Designing a minibinder against polyketide cyclase

A phenylalanine on a strand of polyketide cyclase offers its ring to both the second and third helices of a 76-residue minibinder. Every structure and outcome described here is a computational prediction, not a measurement.

Target: MLNRRSLITNSTAAAFGALAMTAVASGTAEATPYPLGGHQPLPDPAVTPVPNPPYPKNLTATERRHLQTFDDLDFQIFSNAEWSRLGESHARTIRVHWPDGHYTDGIDKHLDDLKAMFVWAPDTHIHSHPFRIAKNELTAVTGVMQGTFSRPMPDGKGGFIQPTGKKYSISMCTVGIWNRQGTMDEEFLFWDNLTFNQQLGLA

Starting binder: MRKDFFEKQFKLFEEFIEEFKKEGKSERDKYKAAVVFILYQLYKQQAKEGDSDGFVIDVIEFISILFEFIDKFDKK

The two are predicted to dock like this:
């Protein structure tokens, strides 16, 4: 049973990683030039669905458009499985980084991965973005993904994990890198997989 | 524990940017490369602690600080 992620090779991010690893290898000392604790604590997005607050002030038109496109992706396209519209937010060459650290290249592969999630949790949806920030070509958006483990989940070994019937509600963060066509070239998904598996009844 | 990790990543971001200043790349390319490098480090060090709410809050707070820091590379 071969792990598909072991076949991933060559990427621009990997080349940057090699260069940065040379610089990082020289610096392991703990230093804190910037106070991380100087920001107000963010609200807790996973306990209760929160309203979608107003966008940040002082966004450029382009930054605002990126956040609007990402909202439409999550609230409408993803949540209603409108897969023919995925290209409105994703470049054909999109690189998607998943919470376990693997990545995939190409919108077609990403579409297949999204559809696969709806096989075992067809009611998966995102209706809340409690924090939405943008700077230049970057976005960072928190969300709450909800659904039910209601159908058999492929186990990757030719078998299935039987549904637990458990509902899940998982806090996540998405970082996007946008291009001049108004789509993402690169997307980074963050959530805690132990939390997710516990909610699904798998851990 | 996660707070110590994020503080270390911010230090590495700063060092990465300073090193790239010596290579003559554009300021935009440098900060983008540093952001991508830091995002990869988040995956390498991500703990499975059973607290997605806390993790997500730490991630968005860290990214907020990075966005404020990027203003040093936007023109005056």
């Amino acid at each position: 049973m071969l792990n598909r992620r072991s076949l991933i090779t060559n990427s621009t991010a990997a080349a940057f990683g090699a260069l940065a690893m040379t610089a990082v290898a020289s610096g392991t000392a703990e230093a804190t030039p910037y106070p991380l604790g100087g920001h107000q604590p963010l609200p807790d997005p996973a306990v209760t669905p929160v309203p979608n607050p107003p966008y940040p002030k002082n966004l450029t038109a382009t930054e605002r458009r990126h956040l609007q496109t990402f909202d439409d992706l999550d609230f409408q396209i993803f949540s209603n499985a409108e897969w023919s519209r995925l290209g409105e937010s994703h470049a054909r060459t999109i690189r998607v980084h998943w919470p376990d650290g693997h990545y995939t290249d190409g919108i077609d592969k990403h579409l297949d991965d999204l559809k696969a999630m709806f096989v075992w949790a067809p009611d998966t949806h995102i209706h809340s973005h409690p924090f939405r920030i943008a700077k230049n070509e970057l976005t960072a958006v928190t969300g709450v993904m909800q659904g039910t483990f209601s159908r058999p989940m492929p186990d990757g070994k030719g078998g299935f994990i039987q549904p637990t019937g458990k509902k899940y509600s998982i806090s996540m963060c998405t970082v996007g890198i946008w291009n001049r066509q108004g789509t993402m070239d690169e997307e980074f998904l963050f959530w805690d997989n132990l939390t997710f598996n516990q909610q699904l009844g798998l851990a | 524990m996660r707070k110590d990790f994020f503080e270390k990543q911010f230090k590495l971001f700063e060092e990465f940017i300073e090193e790239f200043k010596k290579e003559g790349k554009s300021e935009r390319d440098k900060y983008k490369a540093a952001v991508v490098f830091i995002l990869y480090q988040l995956y390498k060090q991500q703990a499975k602690e059973g607290d997605s709410d806390g993790f997500v809050i730490d991630v968005i707070e860290f990214i907020s600080i990075l966005f404020e820091f990027i203003d040093k590379f936007d023109k005056k």

Each variant makes substitutions in the incumbent, the best binder so far, and is judged against it.

1. Q: What does F6M+A33M, in the first and second helices, do to the starting design? A: It is expected to hurt. Neither position holds a steady target contact before or after, so direct contacts do not explain the result. The binder shifts, however, and its Leu39 leaves target Val175 and Phe188 while its Tyr40 leaves target His97, which may be the cost.

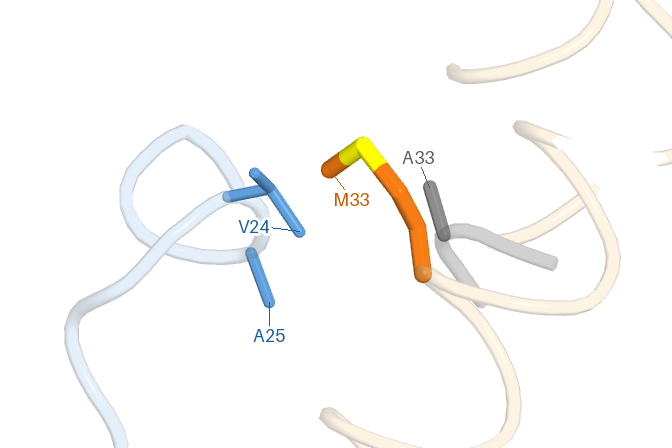
A33M near target Val24 and Ala25, with the old binder overlaid on the new pose, the old side chain gray, the new one orange and target residues blue. Only one of the repeated predictions is pictured each time, with dashes for its possible hydrogen bonds; a bond that most other predictions lack is treated as absent in the text.

2. Q: How does Y43Q+E61Q+E68K fare? A: It underperforms badly in silico, and no reliable binding arrangement emerges. In the incumbent, second-helix Tyr43 lies against target residues including His97, Trp98, Phe188 and Phe190, while third-helix Glu61 grazes target Leu42 and Glu68 rests on target His39. The variant removes a ring and makes the binder more positive, and these effects cannot be separated here.

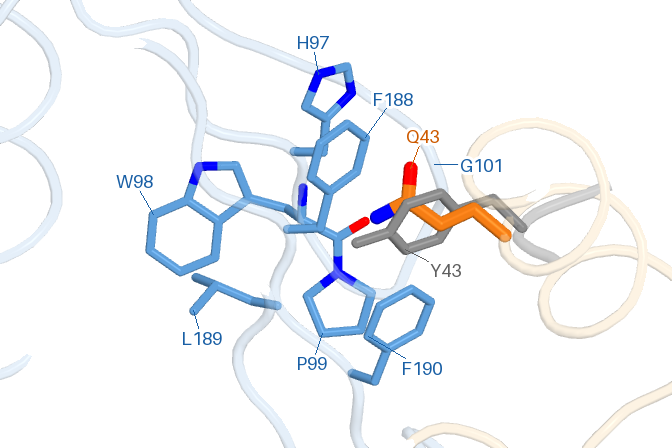
Y43Q placed on the earlier pose, with target His97, Trp98, Phe188 and Phe190.

3. Q: And Y43Q+K72E? A: This is expected to be a stronger binder and becomes the incumbent. Binder Gln43 covers less surface than tyrosine but still meets target His97 and Phe190, and its amide hydrogen-bonds to the target backbone at Trp98 and Leu189. Binder position 72 has no steady contact either way. Neither substitution earns sole credit, but suspicion for the previous result moves toward E61Q or E68K.

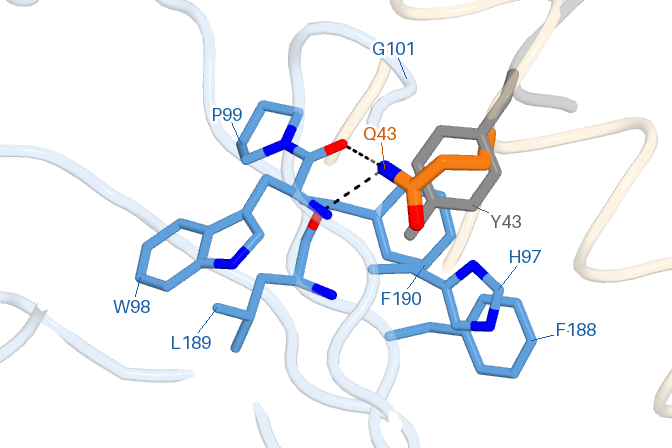
Y43Q among target His97, Trp98, Leu189 and Phe190.

4. Q: What follows from K3L+K32Y+E61N, one substitution per helix? A: The set is computed to be unfavorable. Binder Tyr32 gives up lysine's contact with target Glu137 and hydrogen-bonds to target Glu186. Binder Asn61 trades target His39 for Pro41, and binder position 3 loses a faint touch on target Leu36. Removing a positive charge beside an acidic residue may contribute.

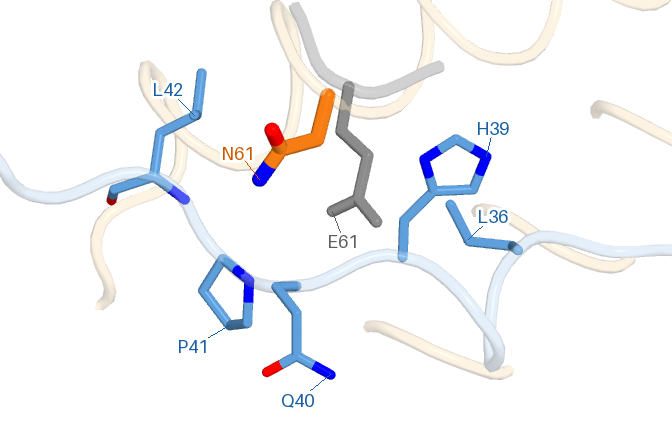
E61N beside target His39, Pro41 and Leu42.

5. Q: What about S52G+F67L+I70Q? A: It is predicted to be damaging. Third-helix Phe67 spans target Ile133, Ala134, Lys135 and Leu138, whereas leucine reaches only Lys135. Binder Gln70 keeps isoleucine's contact with that lysine, and Gly52, in the binder's loop, adds a backbone hydrogen bond to target Asp192. The lost aromatic coverage plausibly outweighs this gain.

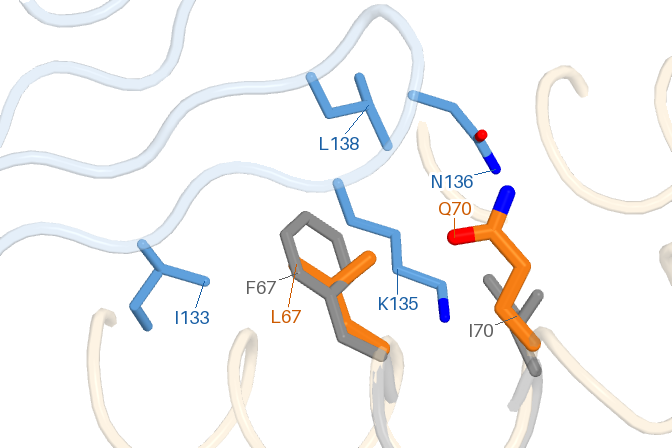
F67L+I70Q overlaid in the new pose, with target Ile133, Lys135, Asn136 and Leu138.

6. Q: Where does F55L+I57G+F67L, all in the third helix, lead? A: To a binder expected to be far weaker. Its Leu67 again reaches only target Lys135. Its Leu55 meets target Trp191 instead of brushing Phe190, and position 57 exchanges a marginal contact with target Leu42 for one with Asp44. Glycine may also loosen the helix, compounding the loss of the rings.

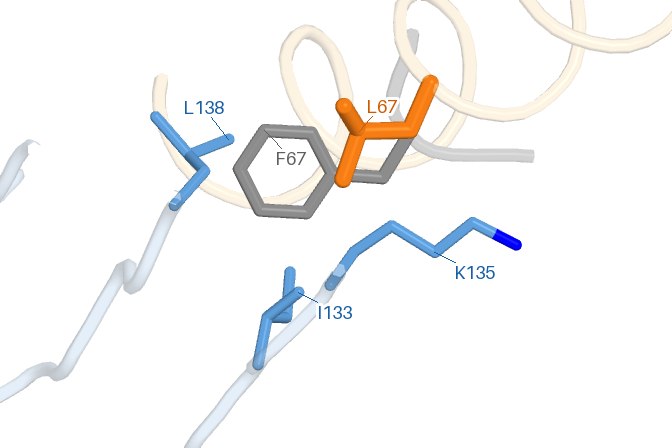
F67L overlaid in the new pose, with target Ile133, Lys135 and Leu138.

7. Q: How does S52N+S64A+F73L compare? A: It outperforms the incumbent in silico and replaces it. In the binder's loop, Asn52 settles against target Asp192, which serine only grazed. In the third helix, Ala64 just reaches target Ile133, and position 73 still has no steady partner. Binder Tyr40 also gains a hydrogen bond to target His97. Better loop contact and alanine's preference for helices could both contribute.

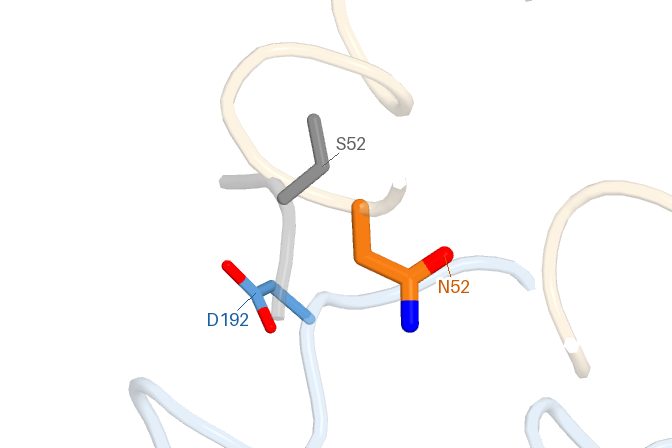
S52N overlaid in the new pose, beside target Asp192.

8. Q: What happens with V35F+L39A+A64V? A: It is expected to hurt greatly. Binder position 35 moves from target Leu138 to Val175 and Phe188, binder Ala39 lacks leucine's contact with target Val175, and binder Val64 meets target Phe131. As the pose shifts, binder Tyr40 loses hydrogen bonds to target His97 and Glu186. The bulky new ring may displace the second helix, though no substitution is isolated.

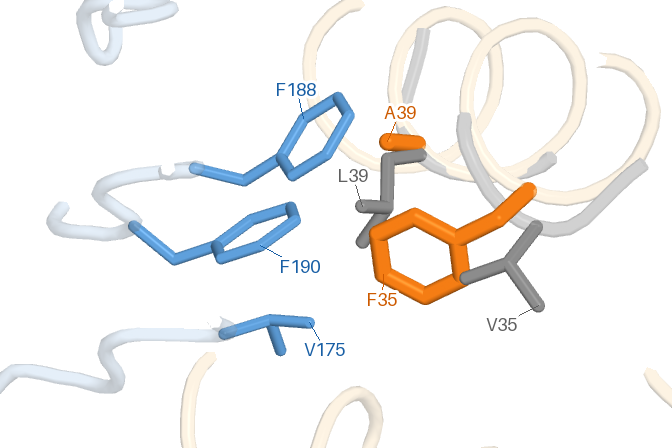
V35F+L39A overlaid in the new pose, with target Val175, Phe188 and Phe190.

9. Q: And Q43H+Q46L+D71S? A: This is computed to be strongly unfavorable. Binder His43 preserves glutamine's hydrogen bonds, but neighboring Leu46, although still against target Pro99 and Phe190, cannot bond to the backbone of target Trp191. Binder Ser71 reduces a salt bridge with target Lys135 to a hydrogen bond. These polar losses are plausible causes, even though binder Asp74 picks up a bridge to that lysine.

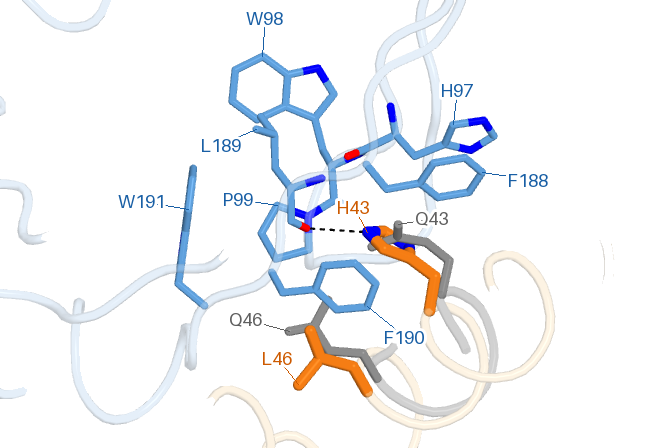
Q43H+Q46L with target His97, Trp98, Pro99, Phe190 and Trp191.

10. Q: What does F10W+I63R do? A: It is predicted to be severely damaging, leaving no trustworthy pose. In the incumbent, first-helix Phe10 has no steady target contact, while third-helix Ile63 sits on target Ala140. A long, charged arginine probably fits poorly on that small nonpolar spot, although tryptophan may share the blame.

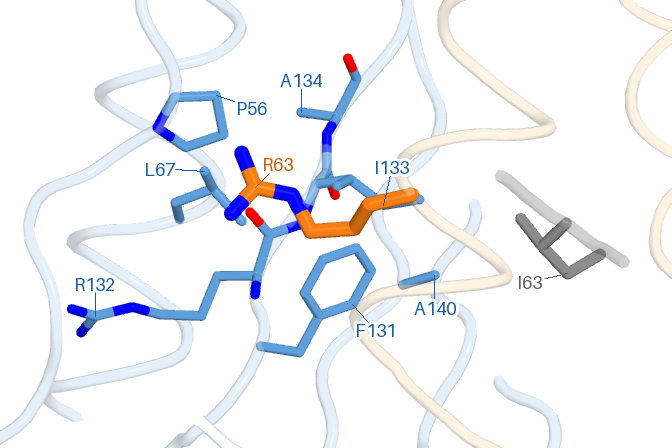
I63R placed on the earlier pose, with target Phe131, Ile133 and Ala140.

11. Q: How does Q46P+E61Q turn out? A: It underperforms in silico. Binder Pro46 only brushes target Pro99, losing glutamine's contact with target Phe190 and its hydrogen bond to Trp191. Proline also tends to distort helices. Binder Gln61 gains contacts with target Pro43 and Pro45, where glutamate merely grazed Tyr34, but apparently these do not compensate.

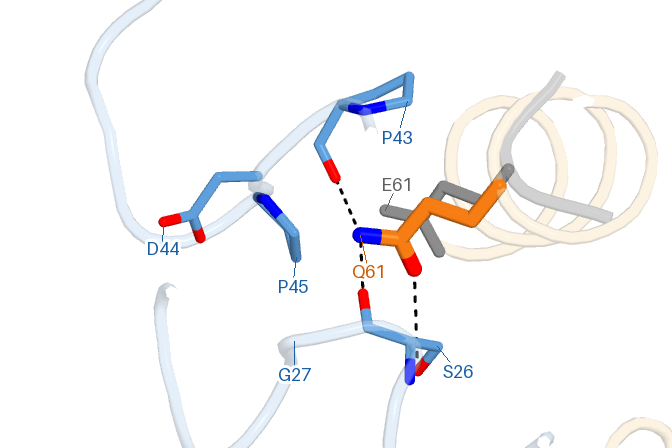
E61Q overlaid in the new pose, with target Pro43, Asp44 and Pro45.

12. Q: What comes of E14K+I57M+D74E? A: The trio is predicted to be advantageous and is carried forward. Third-helix Met57 trades isoleucine's contact with target Tyr34 for Leu42, Asp44, Pro45 and Phe131. Binder Glu74 forms a salt bridge with target Lys135 and a hydrogen bond with Asn136, where aspartate had no steady partner. First-helix Lys14 now skims target Glu30 and Thr32. Longer reach at binder positions 57 and 74 is a plausible explanation.

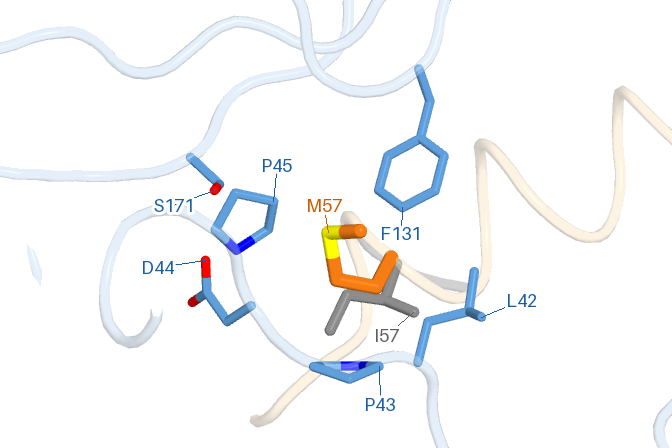
I57M overlaid in the new pose, with target Leu42, Asp44, Pro45 and Phe131.

13. Q: What about F16K+L39A+E49G? A: It is expected to help and becomes the incumbent. Binder Lys16 gives up contact with the target's own Phe16, binder Ala39 keeps target Phe188 but loses Val175 and Phe190, and binder loop position 49 remains unengaged. These losses do not explain the gain, but the shifted pose may: binder Glu61 and Ala64 now meet target Phe16, and binder Phe10 meets target Thr32. L39A also appears in variant 8, so its company seems to matter.

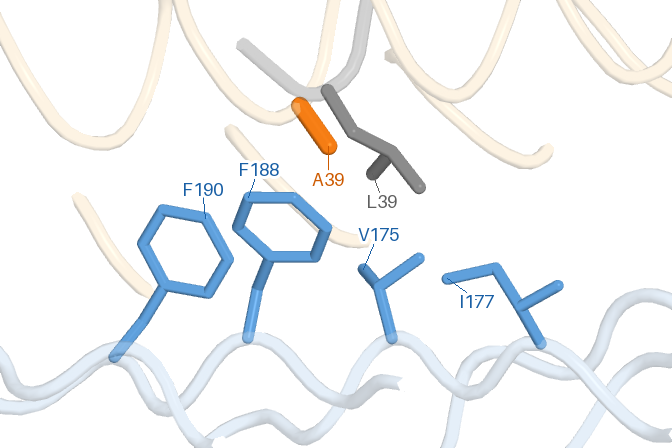
L39A with target Val175, Ile177, Phe188 and Phe190.

14. Q: How does F10Y+V35I+I65V fare? A: It is predicted to be tolerated, about level with the incumbent, which stays. Binder Tyr10 moves from target Thr32 to Phe16, and binder Ile35 keeps valine's contact with target Leu138. Binder Val65 retains target Leu36 but exchanges Ala20, Tyr34 and Pro35 for Phe16. These conservative substitutions seem to redistribute packing without improving it.

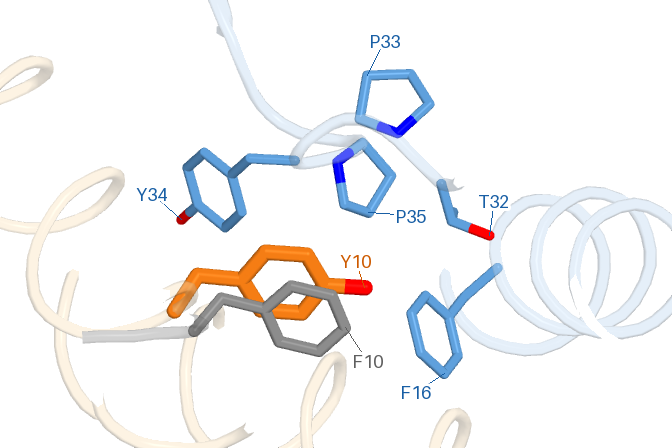
F10Y with target Phe16, Thr32 and Tyr34.

15. Q: What happens with A39G+Q43G+G50A? A: The result is computed to be highly unfavorable, and the binder adopts a different pose. Its Gly39 loses target Phe188 and only grazes Phe190, while its Gly43 loses all of glutamine's packing and hydrogen bonds. Its loop residue Ala50 adds only faint contacts with target Asp192 and Thr195. The glycines probably both strip an anchor and destabilize the second helix.

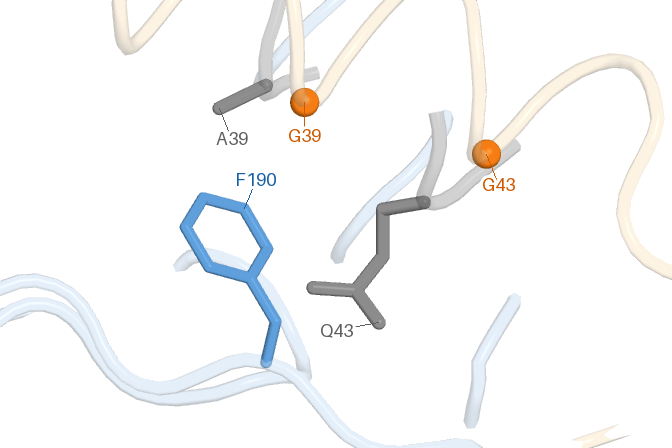
A39G+Q43G overlaid in the new pose, near target Phe190.

The best design overall is variant 13, expected to be a far stronger binder than the start. It accumulates Y43Q+K72E, S52N+S64A+F73L, E14K+I57M+D74E and F16K+L39A+E49G.

Final binder: MRKDFFEKQFKLFKEKIEEFKKEGKSERDKYKAAVVFIAYQLQKQQAKGGDNDGFVMDVIEFIAILFEFIDELEKK

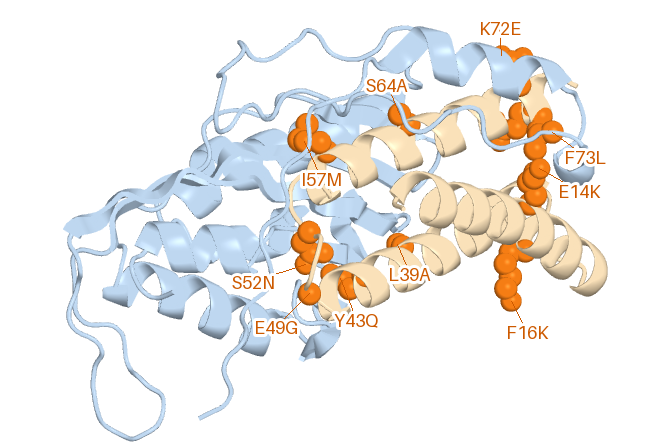
The final complex, with the target pale blue, the binder pale orange and side chains that differ from the start as orange spheres.

What, then, does this target want? Because substitutions come in groups, the lessons are inferences. On the binder's second helix, the predictions favor glutamines at 43 and 46, which lie against target Phe190 and hydrogen-bond to the target backbone, alongside a Tyr40 that bonds to target His97 and Glu186. Binder position 39 can be as small as alanine in suitable company.

On the third helix, they favor nonpolar side chains against the target's strands and loops: Val56, a long Met57, Ile60, Ile63 and an aromatic Phe67. Acidic binder residues at 71 and 74 pair with target Lys135. The predictions disfavor variants that put glycine or proline within these helices, a bulky ring at 35, arginine at 63 or leucine at 67, or that remove the hydrogen-bonding side chain at 43 or 46.